# A helical minibinder against a DUF1844 protein

The target was a DUF1844 domain-containing protein from Planctomycetota: MSETEATILSRLVDPETPTLSEEAARSILAMRFSADDEATMHVLLDKANAGTITPDEQEVADTYERIGHMLALMQSKARLSLKDSPSAA

The starting binder had 73 residues: SEKARRAIERLIEAAIALLEMGVKRFAEELKKAGSPEEAKKMMKAFEEIVDFFMRIVMRLEEMLEEEEEKEKQ

The predicted pose of the binder on its target:
């Protein structure tokens, strides 16, 4: 992910973002790439390491990386919502 | 700048792709609901997730419009 993309993504971490309910926050934290997506990412990583990745395949790999960073951002915000909520444990 | 504009566009594309992935996973999880009450609870939580996601997309679109306005000035 480029430094420009990282800078823009950091601007999305805004304290004015609404607090999520506990149910929604936990659901976000449970989000994972599917087994099919993970298999695809593994194949692309192997090709990149072997030097056989094509430009089109590199674009797909870059897209997965951006999606992963966006998911990490959402999960970070979900953790903040749970931290700020009283737990009825 | 052109570099900033393209970066914003790529992030919008990634956000939409992530939402599509979330919809697919939600559809699979909904099939596992054991009662209408459980399904309704899952739907409400998913609506919050979609709304949260769309706010991020709207913020990115606002940033894109700001970049385009600066290029016209």
């Amino acid at each position: 992910m480029s430094e420009t993309e990282a800078t823009i993504l950091s601007r999305l971490v805004d304290p004015e973002t609404p607090t999520l309910s506990e149910e929604a926050a936990r659901s976000i934290l449970a989000m994972r790439f599917s087994a099919d997506d993970e298999a695809t990412m593994h194949v692309l990583l192997d090709k990149a390491n072997a030097g056989t990745i094509t430009p089109d395949e590199q674009e797909v790999a870059d897209t997965y990386e951006r999606i992963g960073h966006m998911l990490a951002l959402m999960q970070s915000k979900a953790r903040l919502s749970l931290k700020d909520s009283p737990s009825a444990a | 700048s052109e570099k900033a504009r393209r970066a914003i566009e790529r992030l919008i594309e990634a956000a939409i792709a992530l939402l599509e992935m979330g919809v697919k996973r939600f559809a699979e999880e909904l099939k596992k609901a054991g009662s209408p009450e459980e399904a309704k609870k899952m739907m409400k939580a998913f609506e919050e997730i979609v709304d949260f996601f769309m706010r991020i997309v709207m913020r990115l679109e606002e940033m894109l419009e700001e970049e385009e306005e600066k290029e016209k000035q």

Two binder helices lay across a largely helical site. Its hydrophobic part included target I8, L12, I28, M31, F33, I67, M70, L71 and M74, with charged residues such as R11, E23 and R66 around it. All structures and outcomes here came from a computer model and were not checked by experiment. Each design was built from, and compared with, the best one so far, called the reference.

## Helix 2 and the far end of helix 1

The first design combined R55V and L60V in helix 2, where R55 had rested on target P18 and L60 on target L12. After these substitutions, the binder showed a large loss in predicted affinity, and the model could not place it reliably. Valine is short and fits helices poorly, so either substitution could have been responsible.

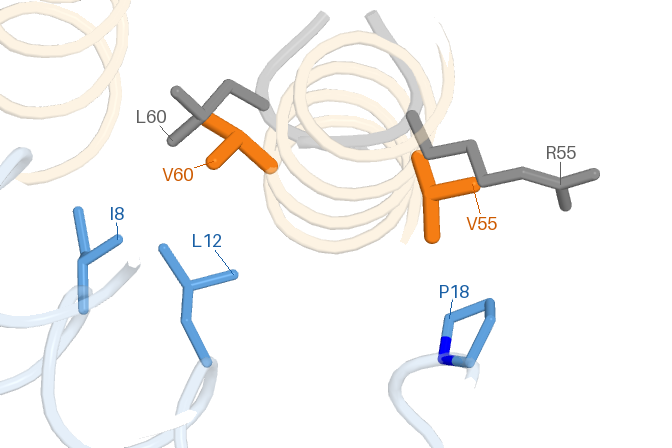
L60V and R55V near target I8, L12 and P18, with old side chains gray, new ones orange and target residues blue. In every panel, a dashed line is a polar contact in that particular model; the text follows the consensus of the predictions, so the two can differ.

K40E reversed the charge of a helix 2 residue that had no lasting contact with the target. It appeared to have no effect on predicted binding. E40 also stayed clear of the target, probably too far away for its charge to matter, although binder L11 picked up a contact with target M70.

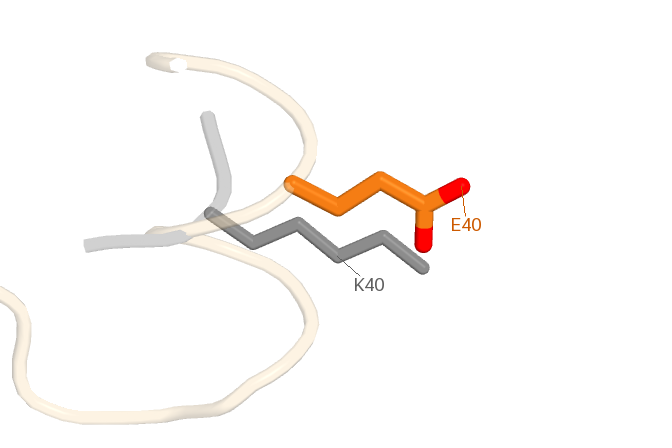
K40E, with no target residue close enough to be drawn.

R25Q altered a helix 1 arginine that only grazed target M31 and R32. The variant's predicted binding was judged better, and it became the reference. Q25 formed a hydrogen bond to the backbone of target R32. A neutral amide plausibly suited this spot because it could bond there without bringing a second positive charge near that arginine.

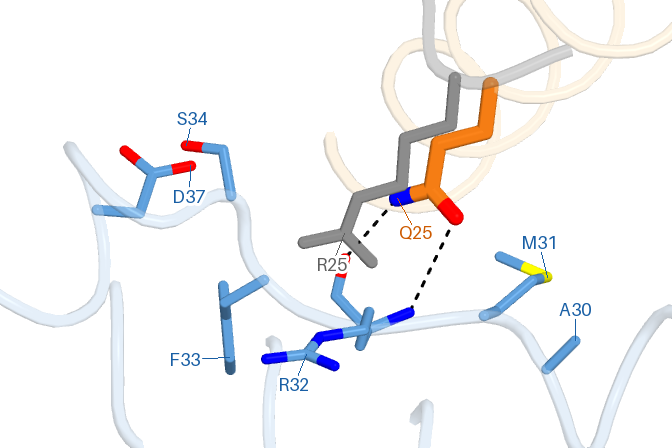
R25Q beside target M31, R32 and F33.

Next came F52Y, at a helix 2 ring that lay against target T17, M74 and K77. The computed outcome was an improvement, and Y52 was kept. It held those contacts and also touched target L20, as F52 had in the starting model. Tyrosine may have suited this partly polar patch by preserving the ring while adding a hydroxyl.

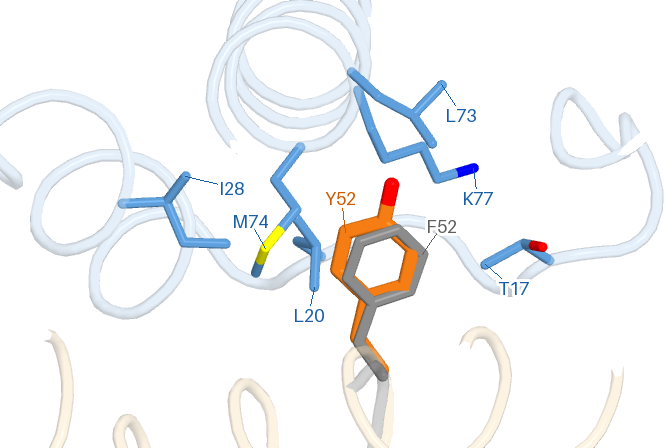
F52Y among target T17, L20, M74 and K77.

## The first turns of helix 1

One design paired R10Q with R55D. R10 had formed a salt bridge with target E59 while lying against the like-charged target R66, and R55 had touched target P18. The pair was predicted to be on par with the reference and was not kept. Q10 retained only the R66 contact and D55 had no steady partner, while binder R59 gained a salt bridge to target D14 and a hydrogen bond to target T17. Gains and losses may have cancelled.

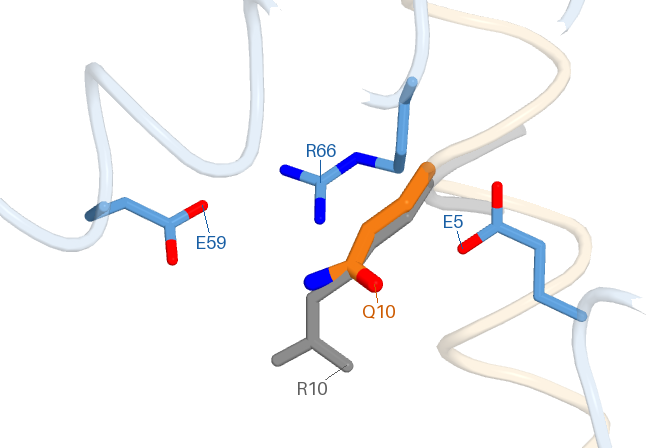
R10Q near target E5, E59 and R66.

R10S shortened the same arginine between target E59 and R66. After this substitution, the binder showed parity with the reference in predicted affinity, so R10 stayed. Serine still touched R66. Losing an attraction and a repulsion together probably left little net change.

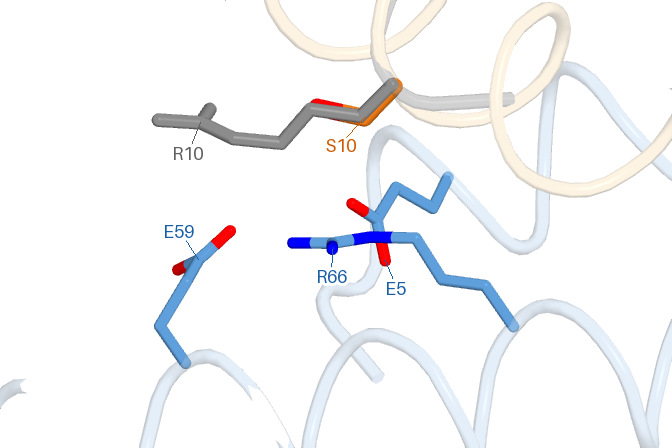
R10S near target E5, E59 and R66.

E2L and A7M came together. E2 had no regular partner, and A7 touched target T4. The pair appeared to improve modelled binding, and both were carried forward. L2 made no steady contact, but M7 reached target T4, E5 and I8, and binder Y52 gained target I28. Methionine's longer reach was the likelier explanation, though neither substitution was tested alone.

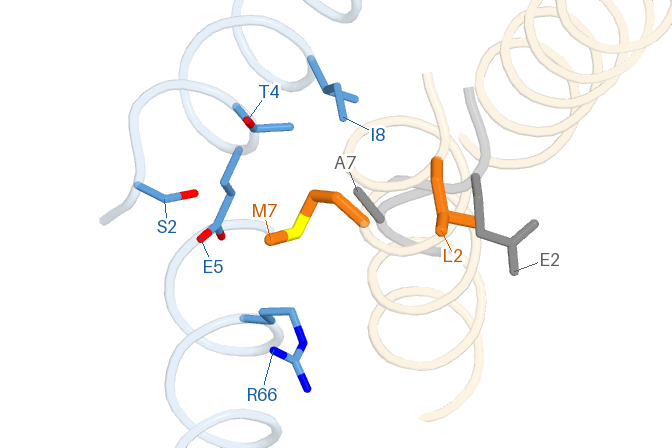
A7M and E2L near target T4, E5 and I8.

## The inner faces of both helices

The next design carried A17I, L18E and E48R. A17 had touched target I67, L18 had nestled among target M31, I67, M70 and L71, and E48 had hydrogen-bonded to target S21 and its backbone. Predicted binding was judged far worse, and no dependable pose emerged. Burying a charge at position 18 was a likely cost, but crowding at 17 or loss of the S21 bonds could have contributed.

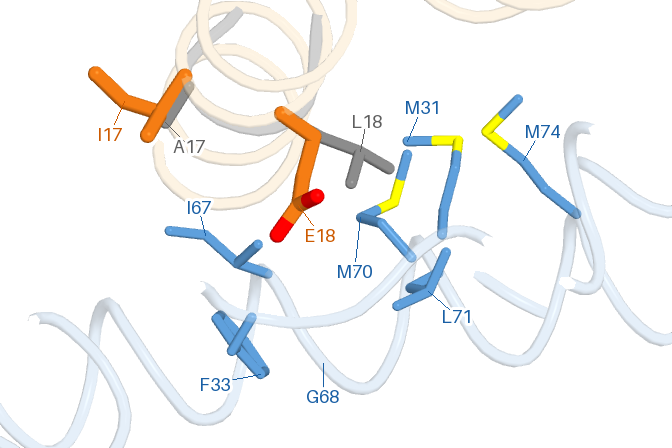
L18E and A17I laid onto the reference pose, near target M31, I67, M70 and L71.

R10A, A17E and L18Q were then made together, replacing the residue against target R66 and the same two neighbors of target I67. The computed outcome was a steep decline, with the binder's placement uncertain. Since position 10 had tolerated serine, the polar groups facing a hydrophobic surface at 17 and 18 were the stronger suspects.

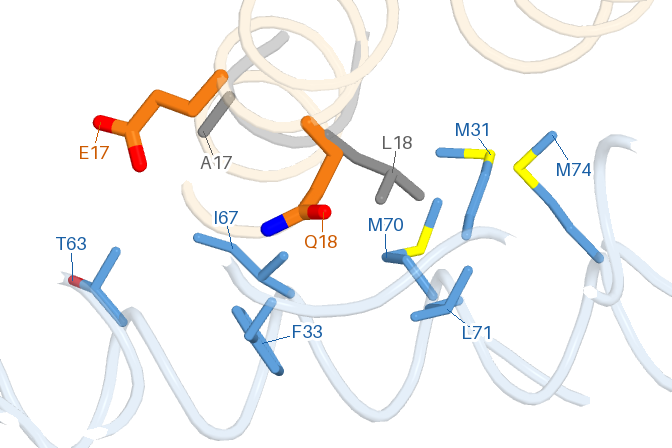
L18Q and A17E laid onto the reference pose, near target M31, I67, M70 and L71.

Another design combined M7I, L11M and M63I. M7 had touched target T4, E5 and I8; L11, target E5, I8, L9, R66 and M70; and M63, target R11 and L12. The model rated it a poorer binder than the reference. I7 kept its partners, but M11 lost R66 and M70, and I63 lost L12. All three remained hydrophobic, so shape seemed to matter, though no single culprit was isolated.

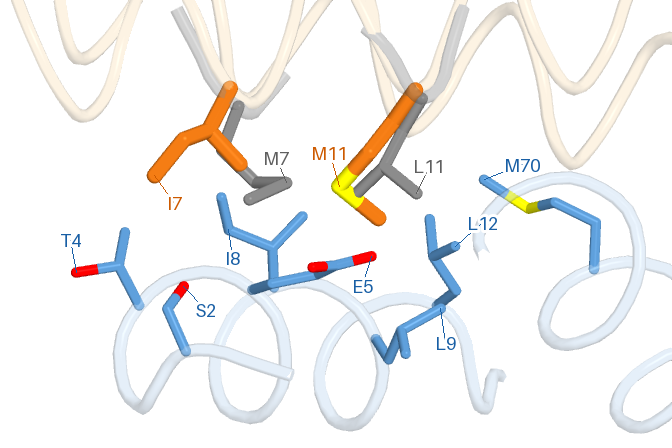
L11M and M7I near target T4, E5, I8, L9 and M70.

L60A trimmed the leucine that rested on target L12. After it, the binder showed a large loss in predicted affinity. A60 still touched L12, and binder L11 now did too, but the contacts of L11 with target R66 and of binder R55 with target P18 disappeared. Leucine's bulk probably held the helices in position, which suggested that L60V alone could have explained the first design's result.

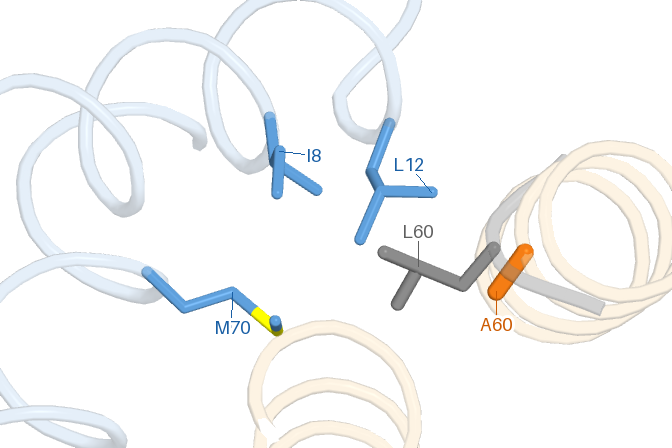
L60A near target I8, L12 and M70.

M63F put a ring where methionine had met target R11 and L12. It appeared to leave predicted binding unchanged and was not adopted. F63 kept both partners and added target I8, while binder R59 no longer sat close to target R11. This end of helix 2 seemed to have room for a ring without profiting from it.

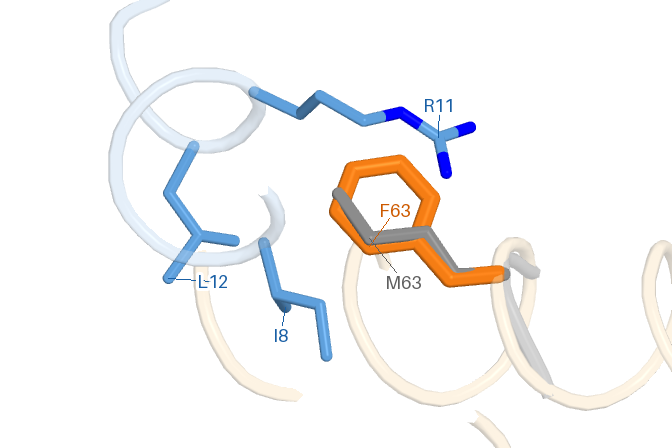
M63F beside target I8, R11 and L12.

K3N, A45E and I56M followed as a set. K3 had brushed target T4, A45 had lain against target E23 and A24, and I56 against target L12 and M74. Computed binding was judged far worse, and the model found no convincing arrangement. A glutamate at 45 could have both crowded and repelled E23, but the three effects could not be separated.

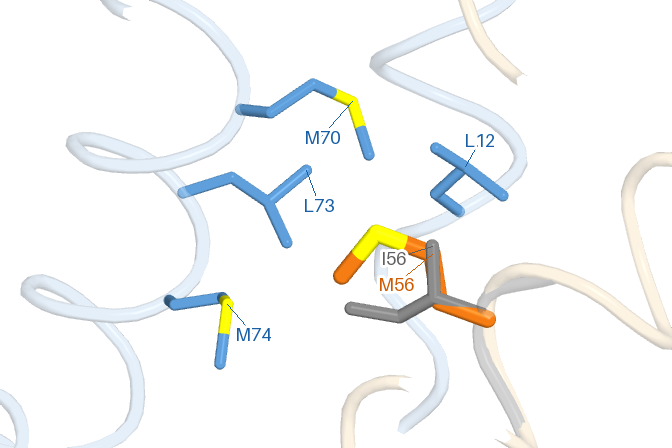
I56M laid onto the reference pose, near target L12, M70 and M74.

I56M was also paired with L11A, altering the contact with target L12 and M74 along with the leucine that spanned target E5, I8, L9, R66 and M70. The predicted outcome was a large decline. A11 only skimmed M70. M56 kept its partners and added M70, but binder R59 and M63 lost target L12, and Y52 lost target I28. A cavity at 11 was a plausible cause, although I56M, shared with the previous design, also remained suspect.

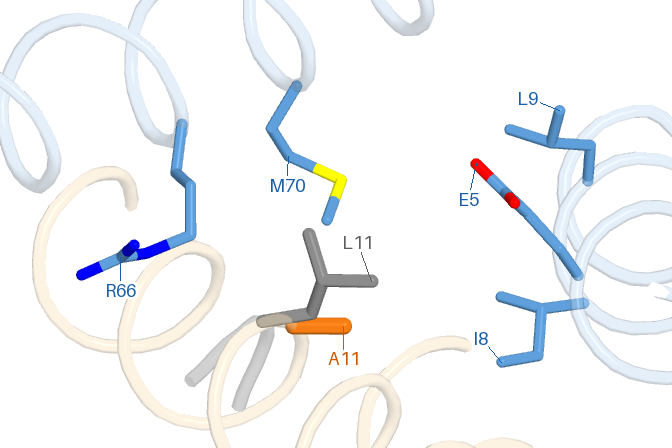
L11A near target E5, I8, L9, R66 and M70.

L18F enlarged the residue seated among target M31, I67, M70 and L71. It was predicted to be a much poorer binder than the reference. F18 kept all four partners and added target M74, yet binder Y52 lost target I28. The ring may have wedged the surfaces apart. Along with the earlier variants, this suggested that the pocket needed both leucine's nonpolar character and its size.

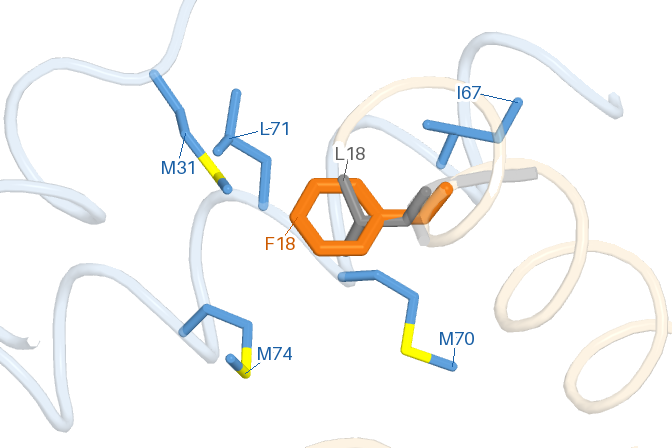
L18F among target M31, I67, M70, L71 and M74.

## Helix 1 opposite target R66, I67 and F33

A14K replaced an alanine lying against target R66 and I67. After it, the binder showed a large loss in predicted affinity and had no well-defined pose. Lysine probably lacked room here, and it also brought a positive charge toward R66.

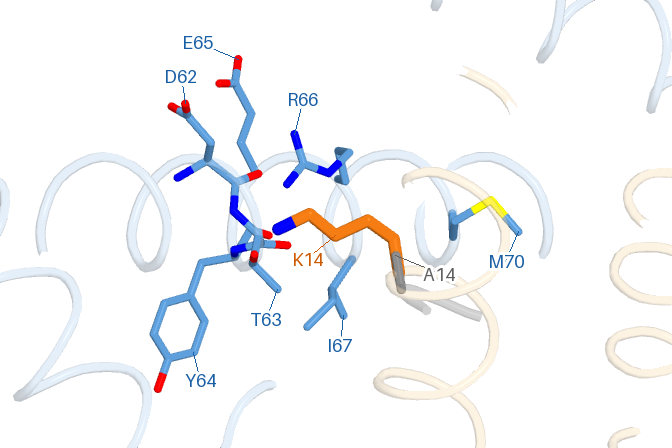
A14K laid onto the reference pose, near target T63, R66, I67 and M70.

A14Y placed an uncharged ring at the same spot against target R66 and I67. It appeared to impair modelled binding severely. Y14 kept both partners, but binder R10 and L11 lost R66, and L11 also lost target E5. With lysine and tyrosine faring alike, bulk was the simplest common explanation.

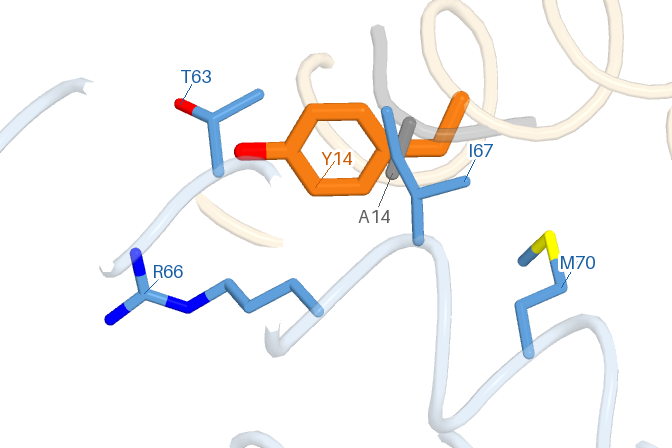
A14Y near target T63, R66, I67 and M70.

A4M, R10H and R59Q were introduced together. A4 had grazed target T4 and I8, R10 had lain against target R66, and R59 had touched target L12 close to target R11. Predicted binding was judged better, and all three were kept. M4 only brushed T4, H10 hydrogen-bonded to R66, and Q59 held on to L12.

Elsewhere, binder K41 gained a salt bridge to target E23 and Y52 a hydrogen bond to the backbone of target V13, while a few contacts with target I8 and R66 were lost. Easing two arginine repulsions may have helped, but removing R10 had been neutral before, and no one substitution could be credited.

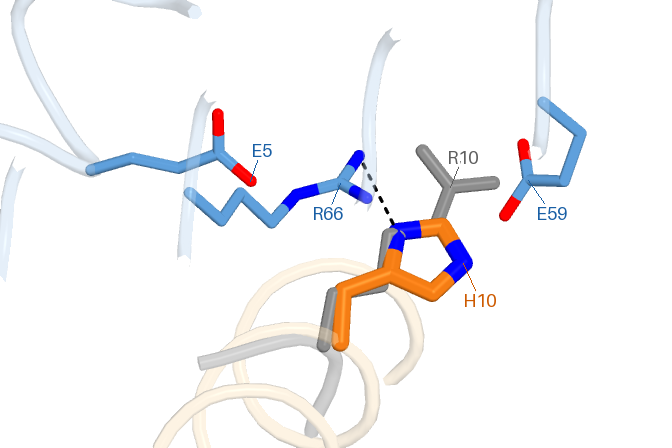
R10H near target E5, E59 and R66.

M21T shortened the methionine resting on target F33. The computed outcome was a sharp decline. T21 no longer reached F33 and only grazed target R32, and the hydrogen bonds from binder H10 and Y52 disappeared, though M4 and M7 gained target I8. Methionine's long nonpolar chain probably anchored this end of the helix.

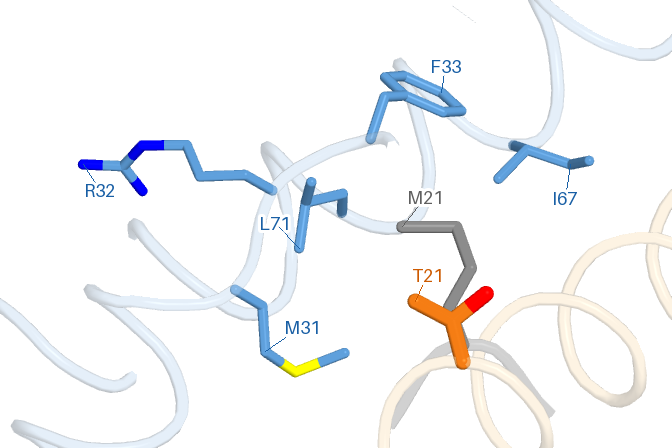
M21T near target M31, R32 and F33.

## The interface as a whole

The best design carried E2L, A4M, A7M, R10H, R25Q, F52Y and R59Q. It was predicted to bind far better than the starting binder, with a confidently modelled interface.

Its sequence was: SLKMRRMIEHLIEAAIALLEMGVKQFAEELKKAGSPEEAKKMMKAFEEIVDYFMRIVMQLEEMLEEEEEKEKQ

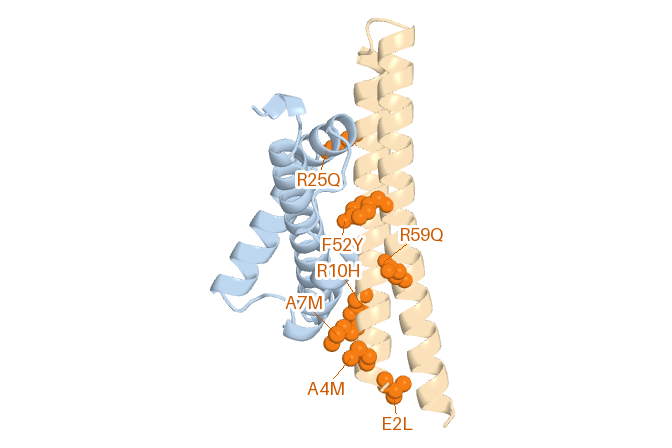
The final complex, with the target pale blue, the binder pale orange and side chains that differ from the start as orange spheres.

The predictions favored a closely fitted hydrophobic center: binder L18 among target M31, I67, M70 and L71, M21 on target F33, L60 on target L12, and a small alanine at 14 against target R66 and I67. Evidence for keeping binder L11, I56, A17, A45 and E48 came only from combined substitutions.

Around that center, they favored Q25 bonding to the backbone of target R32 and Y52 against target M74 and K77. Less certainly, they favored M7 by target T4 and E5, and H10 and Q59 in place of arginines near target R66 and R11. Binder positions 10 and 40 tolerated other polar residues, and 63 accepted a ring.

The predictions argued against bulk at binder position 14, a ring at 18, and shorter side chains at 21 or 60. Polar groups at 17 and 18, a small residue at 11 and an acid facing target E23 also looked best avoided.